The surface this binder covers is a helical face with an adjoining loop, where exposed phenylalanine and leucine side chains lie among polar and charged neighbours. It belongs to a pyrin domain-containing protein from Percomorphaceae.

Here is the target: MSHMLSTDQTINILDDLSKVDLKTFIFHLRLHTESKRKPISQSKLEDKDSMDIAKLMTAHYGSKGVPQVAIQILKEINQLPLARQLEERISK

And here is the starting minibinder, 92 residues long: SLARAQRRFAEIKDRVVPRSRELLRQVDELGADDAETRSQRIFLTRTLRVFSRLGAEDYTPGLMDDLLFARDKLPEIQRFIERKRAEQAAAQ

Every structure and every shift in binding here comes from computation, not from measurement. Changes are always in the binder, which meets the target with helices 2 and 3. Each trial is built on, and compared with, the best design so far, which we call the reference.

We begin with p.Thr47Ile, in helix 2, where the threonine only grazes the target's Phe27. Predicted affinity is higher, and this becomes the reference. Isoleucine also just brushes the ring, so the contacts do not explain the gain, though a nonpolar side chain may suit that neighbour.

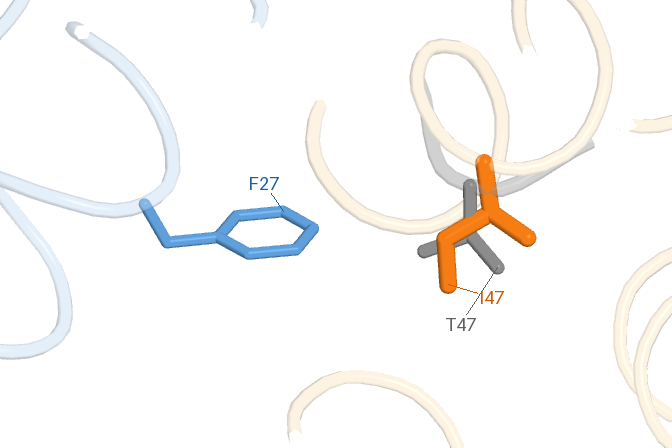
The p.Thr47Ile change beside target Phe27, with the old side chain gray, the new one orange and the target blue. In every panel, a dashed line is a polar contact in that particular model; some don't hold up in repeat predictions, and the text doesn't count them.

Next is p.Arg46Lys + p.Phe69Thr. Arg46, in helix 2, hydrogen-bonds to the target's His28, rests on its Leu31 and forms a salt bridge with its Glu76. Phe69, in helix 3, covers target Lys23, Thr24 and Phe27. The pair comes out behind in the prediction. Lysine keeps the arginine's partners, but threonine hardly reaches target Lys23, so lost aromatic packing is a plausible cause.

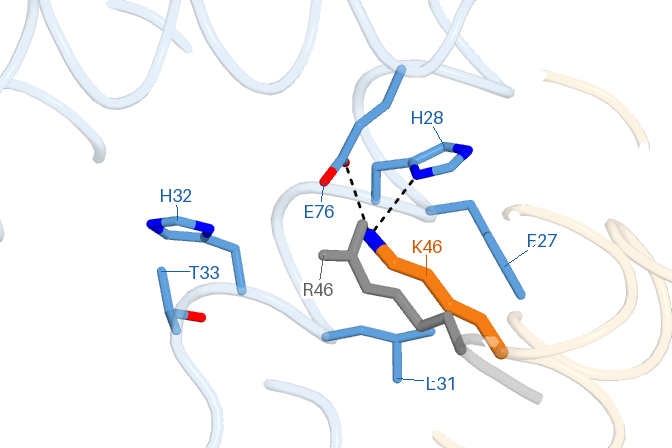
The p.Arg46Lys change with target His28, Leu31 and Glu76.

In p.Arg46Ser + p.Gly62Tyr, the same arginine is replaced along with a helix 3 glycine that skims target Arg30 and Gln42. Predicted binding is greatly reduced. No reliable bound arrangement emerges, and we cannot separate losing the arginine from adding a bulky ring.

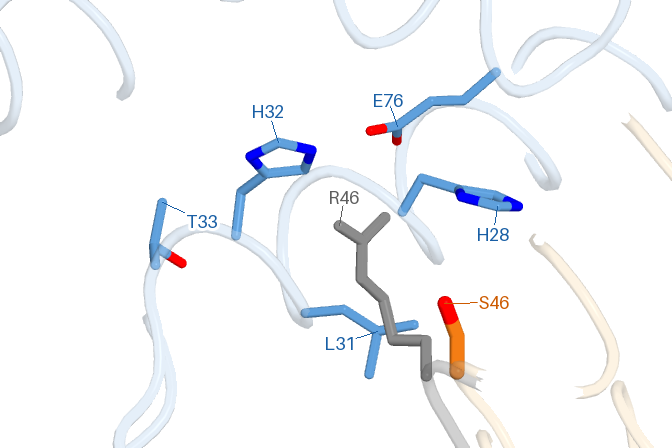
The p.Arg46Ser change with target His28, Leu31 and Glu76.

Now take p.Phe69Thr alone, removing the ring that lies over target Lys23, Thr24 and Phe27. This is expected to hurt badly. The binder cannot be placed with confidence, suggesting that its present orientation relies on the ring. Why the earlier pairing with lysine suffers less is unexplained.

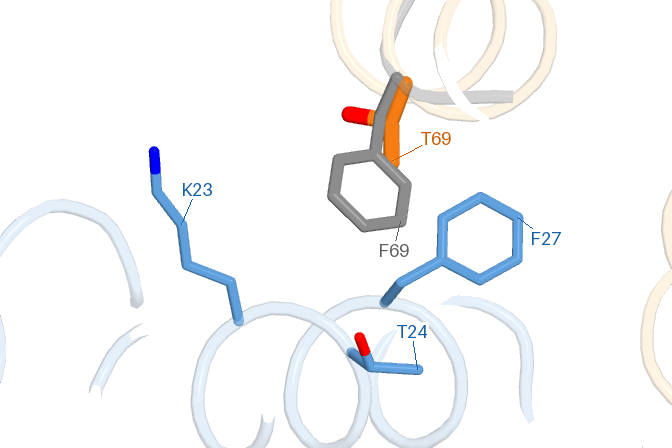
The p.Phe69Thr variant laid onto the earlier pose, by target Lys23, Thr24 and Phe27.

With p.Ile42Arg, a helix 2 isoleucine resting against target Glu76 becomes positively charged. Predicted affinity is far lower. Despite the opposite charge nearby, there is no dependable complex; perhaps arginine is too long for this spot.

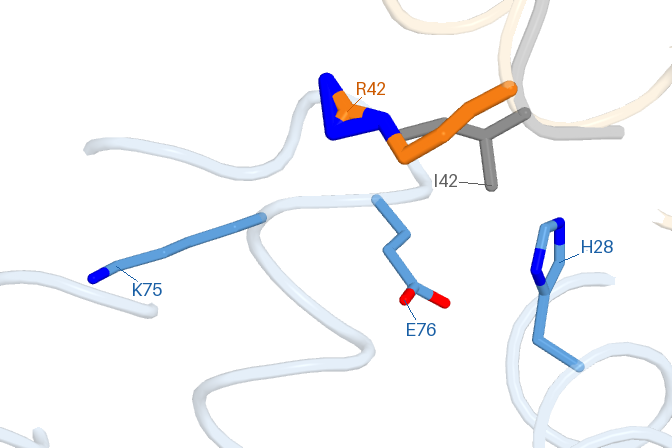
The p.Ile42Arg change with target His28, Lys75 and Glu76.

Then p.Ile42Met + p.Phe69Leu keeps both positions hydrophobic, the first facing target Glu76 and the second the patch around target Phe27. The combination is predicted to be very harmful. The binder's placement is again uncertain, which hints that hydrophobicity alone is not enough.

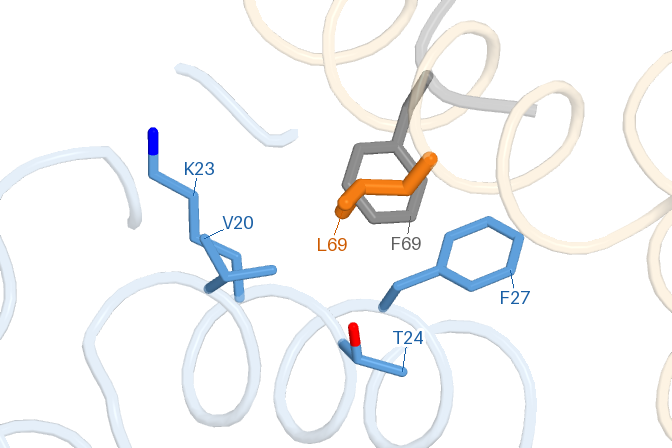
The p.Phe69Leu change with target Lys23, Thr24 and Phe27.

Consider p.Phe43Met + p.Asp66Gln. Phe43, in helix 2, lies against target Phe27 and His28. Asp66, in helix 3, touches target Leu31 and forms a salt bridge with target Arg30. Predicted binding is improved, and both changes are carried forward.

Methionine stays on target Phe27, while glutamine hydrogen-bonds to the backbone of target Arg30 and His32 and nestles against target Leu31 and Pro39. The whole binder shifts: its Ser39 and Ile42 leave target Glu76 for Thr24, with Ile42 also reaching target Ile77. An amide can both donate and accept hydrogen bonds, which may suit the exposed backbone, but neither change can be credited alone.

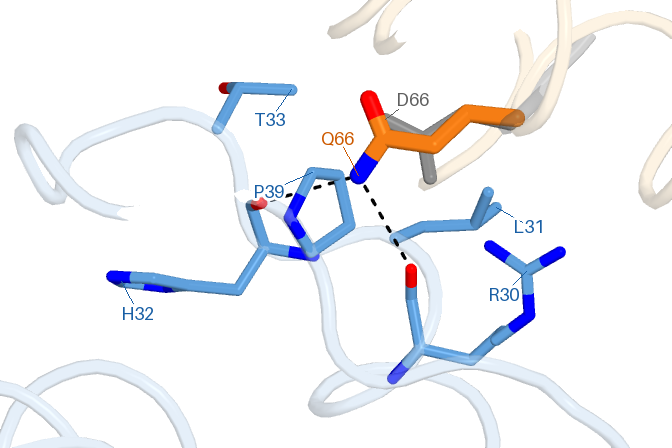
The p.Asp66Gln change, with the old binder laid onto the new pose, by target Arg30, Leu31, His32 and Pro39.

In p.Val50Ala + p.Asp65Glu, the helix 2 valine starts against target Thr33, and the helix 3 aspartate pairs with target Arg30. This variant falls far behind in the prediction. Alanine meets target Leu31, and the new glutamate sits near the target's Glu46. The binder slides back toward its earlier contacts, and charge repulsion and lost packing may both contribute.

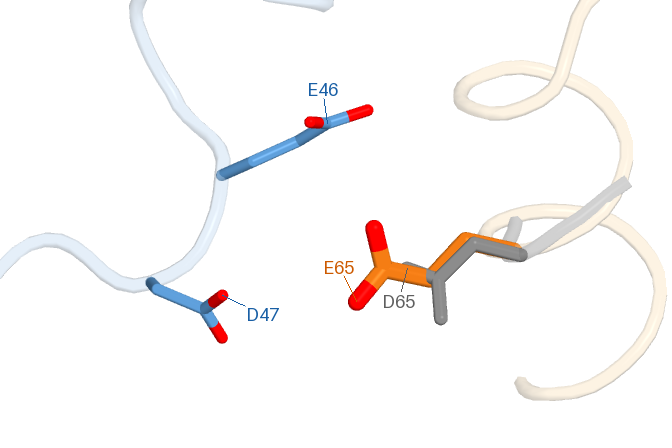
The p.Asp65Glu change, with the old binder laid onto the new pose, by target Glu46 and Asp47.

Both parts of p.Ala35Phe + p.Arg46Thr lie in helix 2. Ala35 scarcely meets target Val20, whereas Arg46 now contacts target His28 and Leu31 and bridges target Glu34 and Glu76. Predicted affinity is much lower. With no trustworthy complex to inspect, the missing salt bridges are only a candidate explanation.

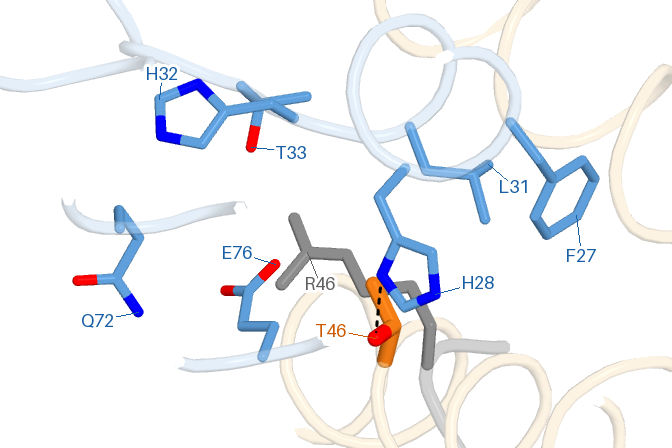
The p.Arg46Thr change with target His28, Leu31 and Glu76.

We turn to p.Ile42Ser + p.Phe69Thr. In the current reference, Ile42 touches target Thr24 and Ile77, and Phe69 lies among target Phe27, Arg30, Leu31 and Gln42. The pair comes out ahead in the prediction and joins the reference.

Serine hydrogen-bonds to target His28, and threonine leans on target Arg30 and hydrogen-bonds to target Gln42. Binder Arg46 gains a hydrogen bond to target Thr33 and binder Arg49 a salt bridge to target Glu76, although binder Asp65 loses its bridge. Remember that p.Phe69Thr alone is predicted to be very harmful in an earlier design. The shifted pose may now offer threonine a polar partner, though the serine could also account for the gain.

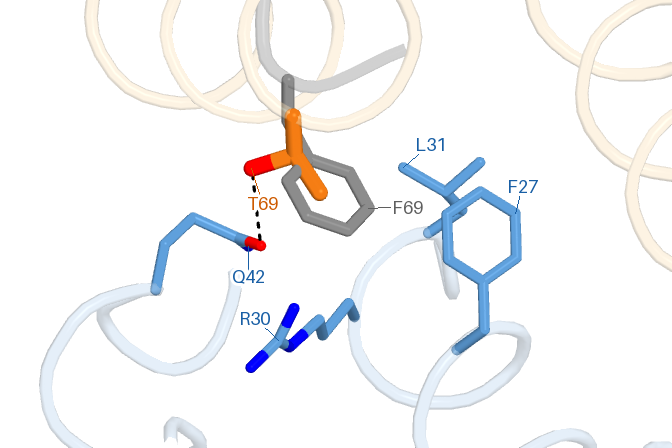
The p.Phe69Thr change with target Phe27, Arg30, Leu31 and Gln42.

Now p.Gln66Met + p.Lys73Arg replaces the glutamine that holds the target's backbone and a helix 3 lysine lying on target Phe27. Predicted binding is reduced. Methionine packs against the loop but cannot make the amide's hydrogen bonds, while arginine keeps the ring contact but approaches the target's positive Lys23. Either could be costly.

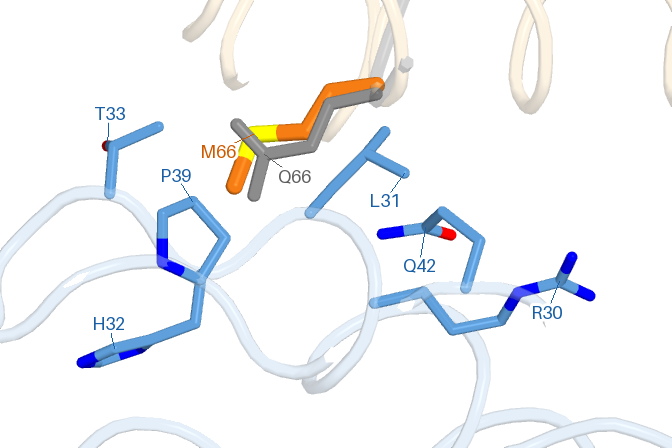
The p.Gln66Met change with target Arg30, Leu31, His32 and Pro39.

The trial p.Arg46Lys + p.Arg49Glu alters the helix 2 arginines that share target Glu76, with Arg46 also reaching the loop. Predicted binding is essentially unchanged, and the reference stays. Lysine retains its packing and the bridge to target Glu76 but loses the loop bonds, and glutamate faces a like charge. Apparently those loop bonds and the Arg49 bridge are dispensable here.

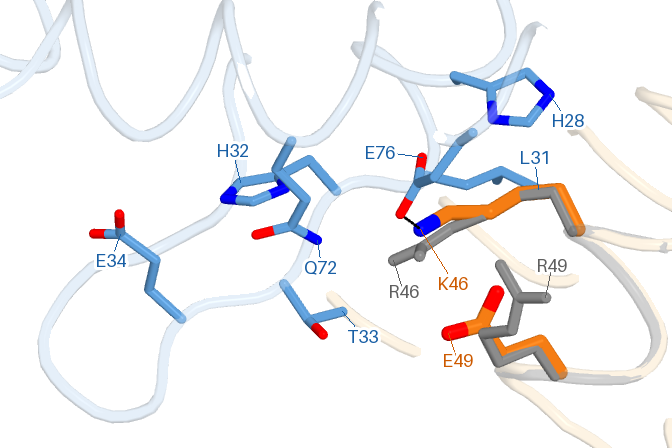
The p.Arg46Lys + p.Arg49Glu changes with target His28, Leu31, Glu34 and Glu76.

In helix 3, p.Leu63Val + p.Lys73Leu exchanges a leucine that grazes target Thr33 and the lysine on target Phe27. This is expected to hurt considerably. Valine has no stable partner, the new leucine still meets the ring, and binder Thr69 loses its packing against target Gln42. Such modest differences do not readily explain so large a drop.

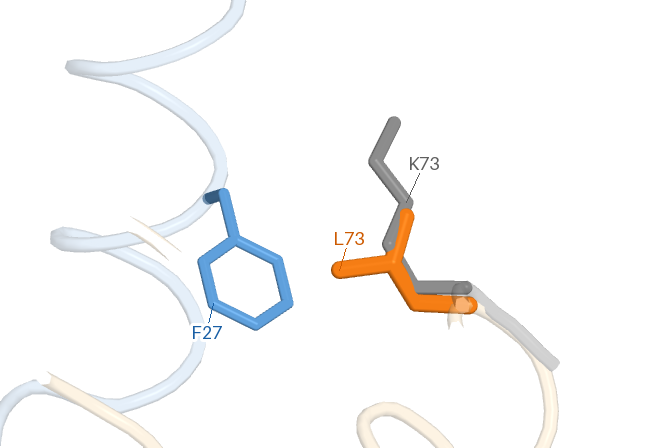
The p.Lys73Leu change beside target Phe27.

With p.Arg46Ala + p.Gly62Met, we replace the arginine bridging target Glu34 and Glu76 and a glycine just within reach of target Pro39. Predicted affinity is lower. Alanine keeps only target His28, while methionine settles on the proline, possibly offsetting part of the lost charge pairing.

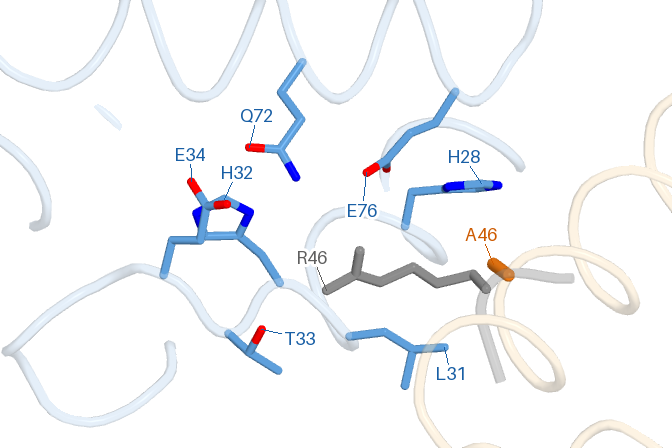
The p.Arg46Ala change with target His28, Leu31, Glu34 and Glu76.

Next, p.Arg46Leu + p.Gln66Asn swaps that arginine and the glutamine bonded to the backbone of target Arg30 and His32. The variant comes out far behind in the prediction. Leucine lies against target Phe27, His28 and Leu31 without salt bridges, and asparagine merely touches target Leu31, probably too short to reach the backbone.

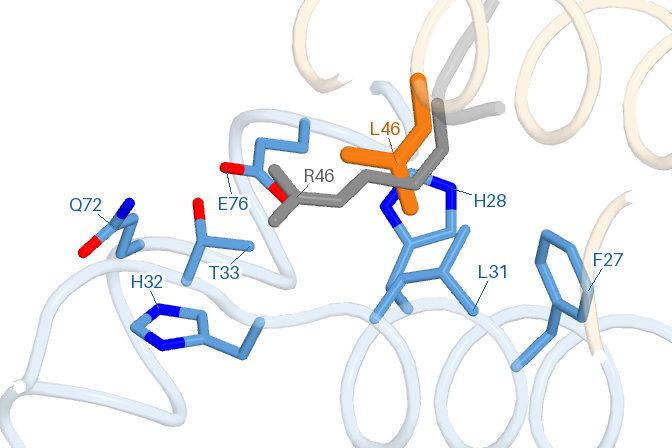
The p.Arg46Leu change with target Phe27, His28, Leu31 and Glu76.

The single change p.Met43Lys replaces the methionine resting on target Phe27. It is predicted to be severely harmful. No convincing complex forms, plausibly because burying a charge at this nonpolar contact is expensive.

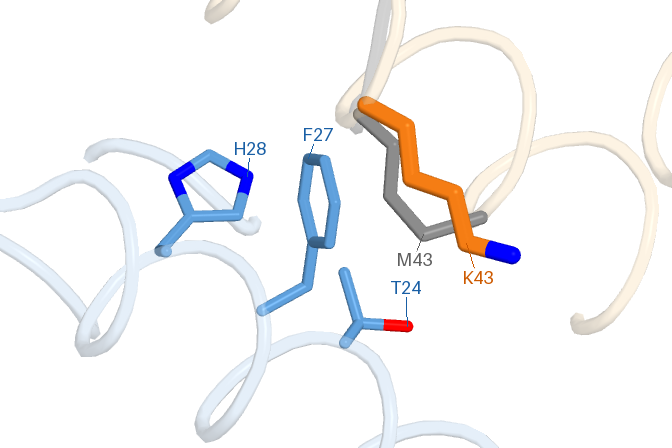
The p.Met43Lys variant laid onto the earlier pose, by target Thr24, Phe27 and His28.

In p.Leu63Phe + p.Gln66Asn, the leucine near target Thr33 grows and the glutamine on the target's backbone shortens. Predicted binding is sharply reduced. The binder's position is unresolved; the shorter amide may again fall short, or the ring may crowd the loop.

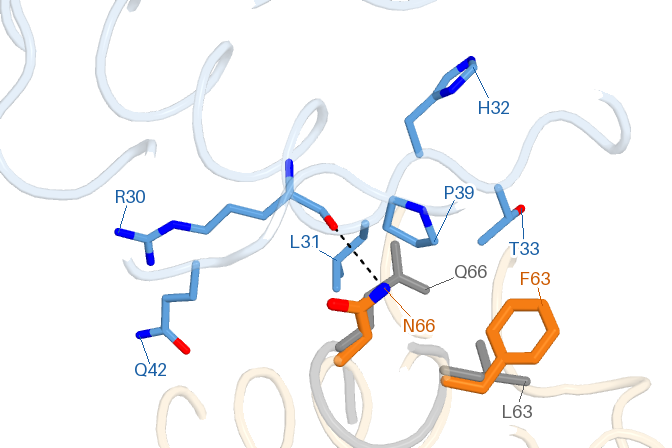
The p.Leu63Phe + p.Gln66Asn changes with target Arg30, His32, Thr33 and Pro39.

With p.Ile47Leu, the isoleucine that now sits against target Phe27 becomes its isomer. Predicted affinity is far lower. Leucine leaves the ring and only brushes target Leu31, while binder Arg49 and Val50 lose target Glu76 and Thr33 respectively. Where the side chain branches seems to matter.

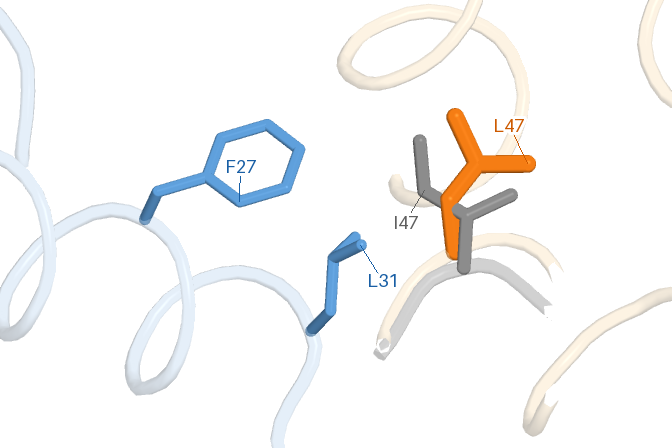
The p.Ile47Leu change with target Phe27 and Leu31.

The best design overall is therefore p.Ile42Ser + p.Phe43Met + p.Thr47Ile + p.Asp66Gln + p.Phe69Thr. It comes out far ahead of the start in the prediction, with a confidently modelled interface.

Its sequence is: SLARAQRRFAEIKDRVVPRSRELLRQVDELGADDAETRSQRSMLTRILRVFSRLGAEDYTPGLMDQLLTARDKLPEIQRFIERKRAEQAAAQ

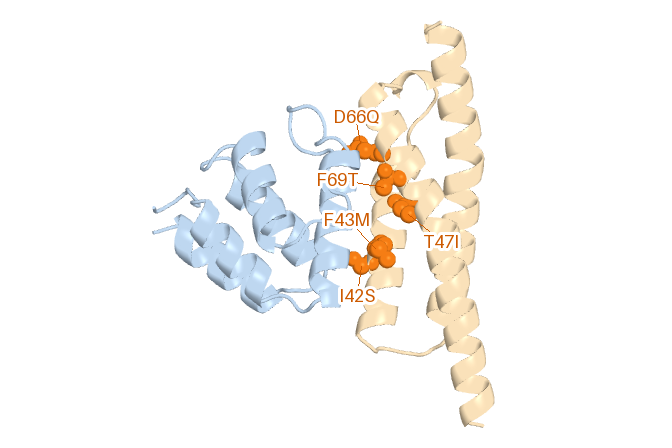
The final complex, with the target pale blue, the binder pale orange and side chains that differ from the start as orange spheres.

So what does this target want? Around its Phe27, the predictions favor nonpolar side chains of the proper shape, methionine at binder position 43 and isoleucine at 47, with binder Lys73 alongside. At binder position 46 they favor a long positive side chain, arginine or possibly lysine, that crosses target His28 and Leu31 to reach Glu76. At binder position 66 they favor glutamine, long enough to hydrogen-bond to the target's backbone. In the final pose, small hydroxyl-bearing residues at binder positions 42 and 69 are favored together, meeting target His28 and Gln42.

The predictions argue against lysine at binder position 43 and leucine at 47. Less directly, since these come paired with other changes, they argue against removing the charge at 46, shortening or removing the amide at 66, and bringing like charges near target Lys23 or Glu46. These preferences appear to depend on the pose, so when the binder shifts, a rejected change can deserve another trial.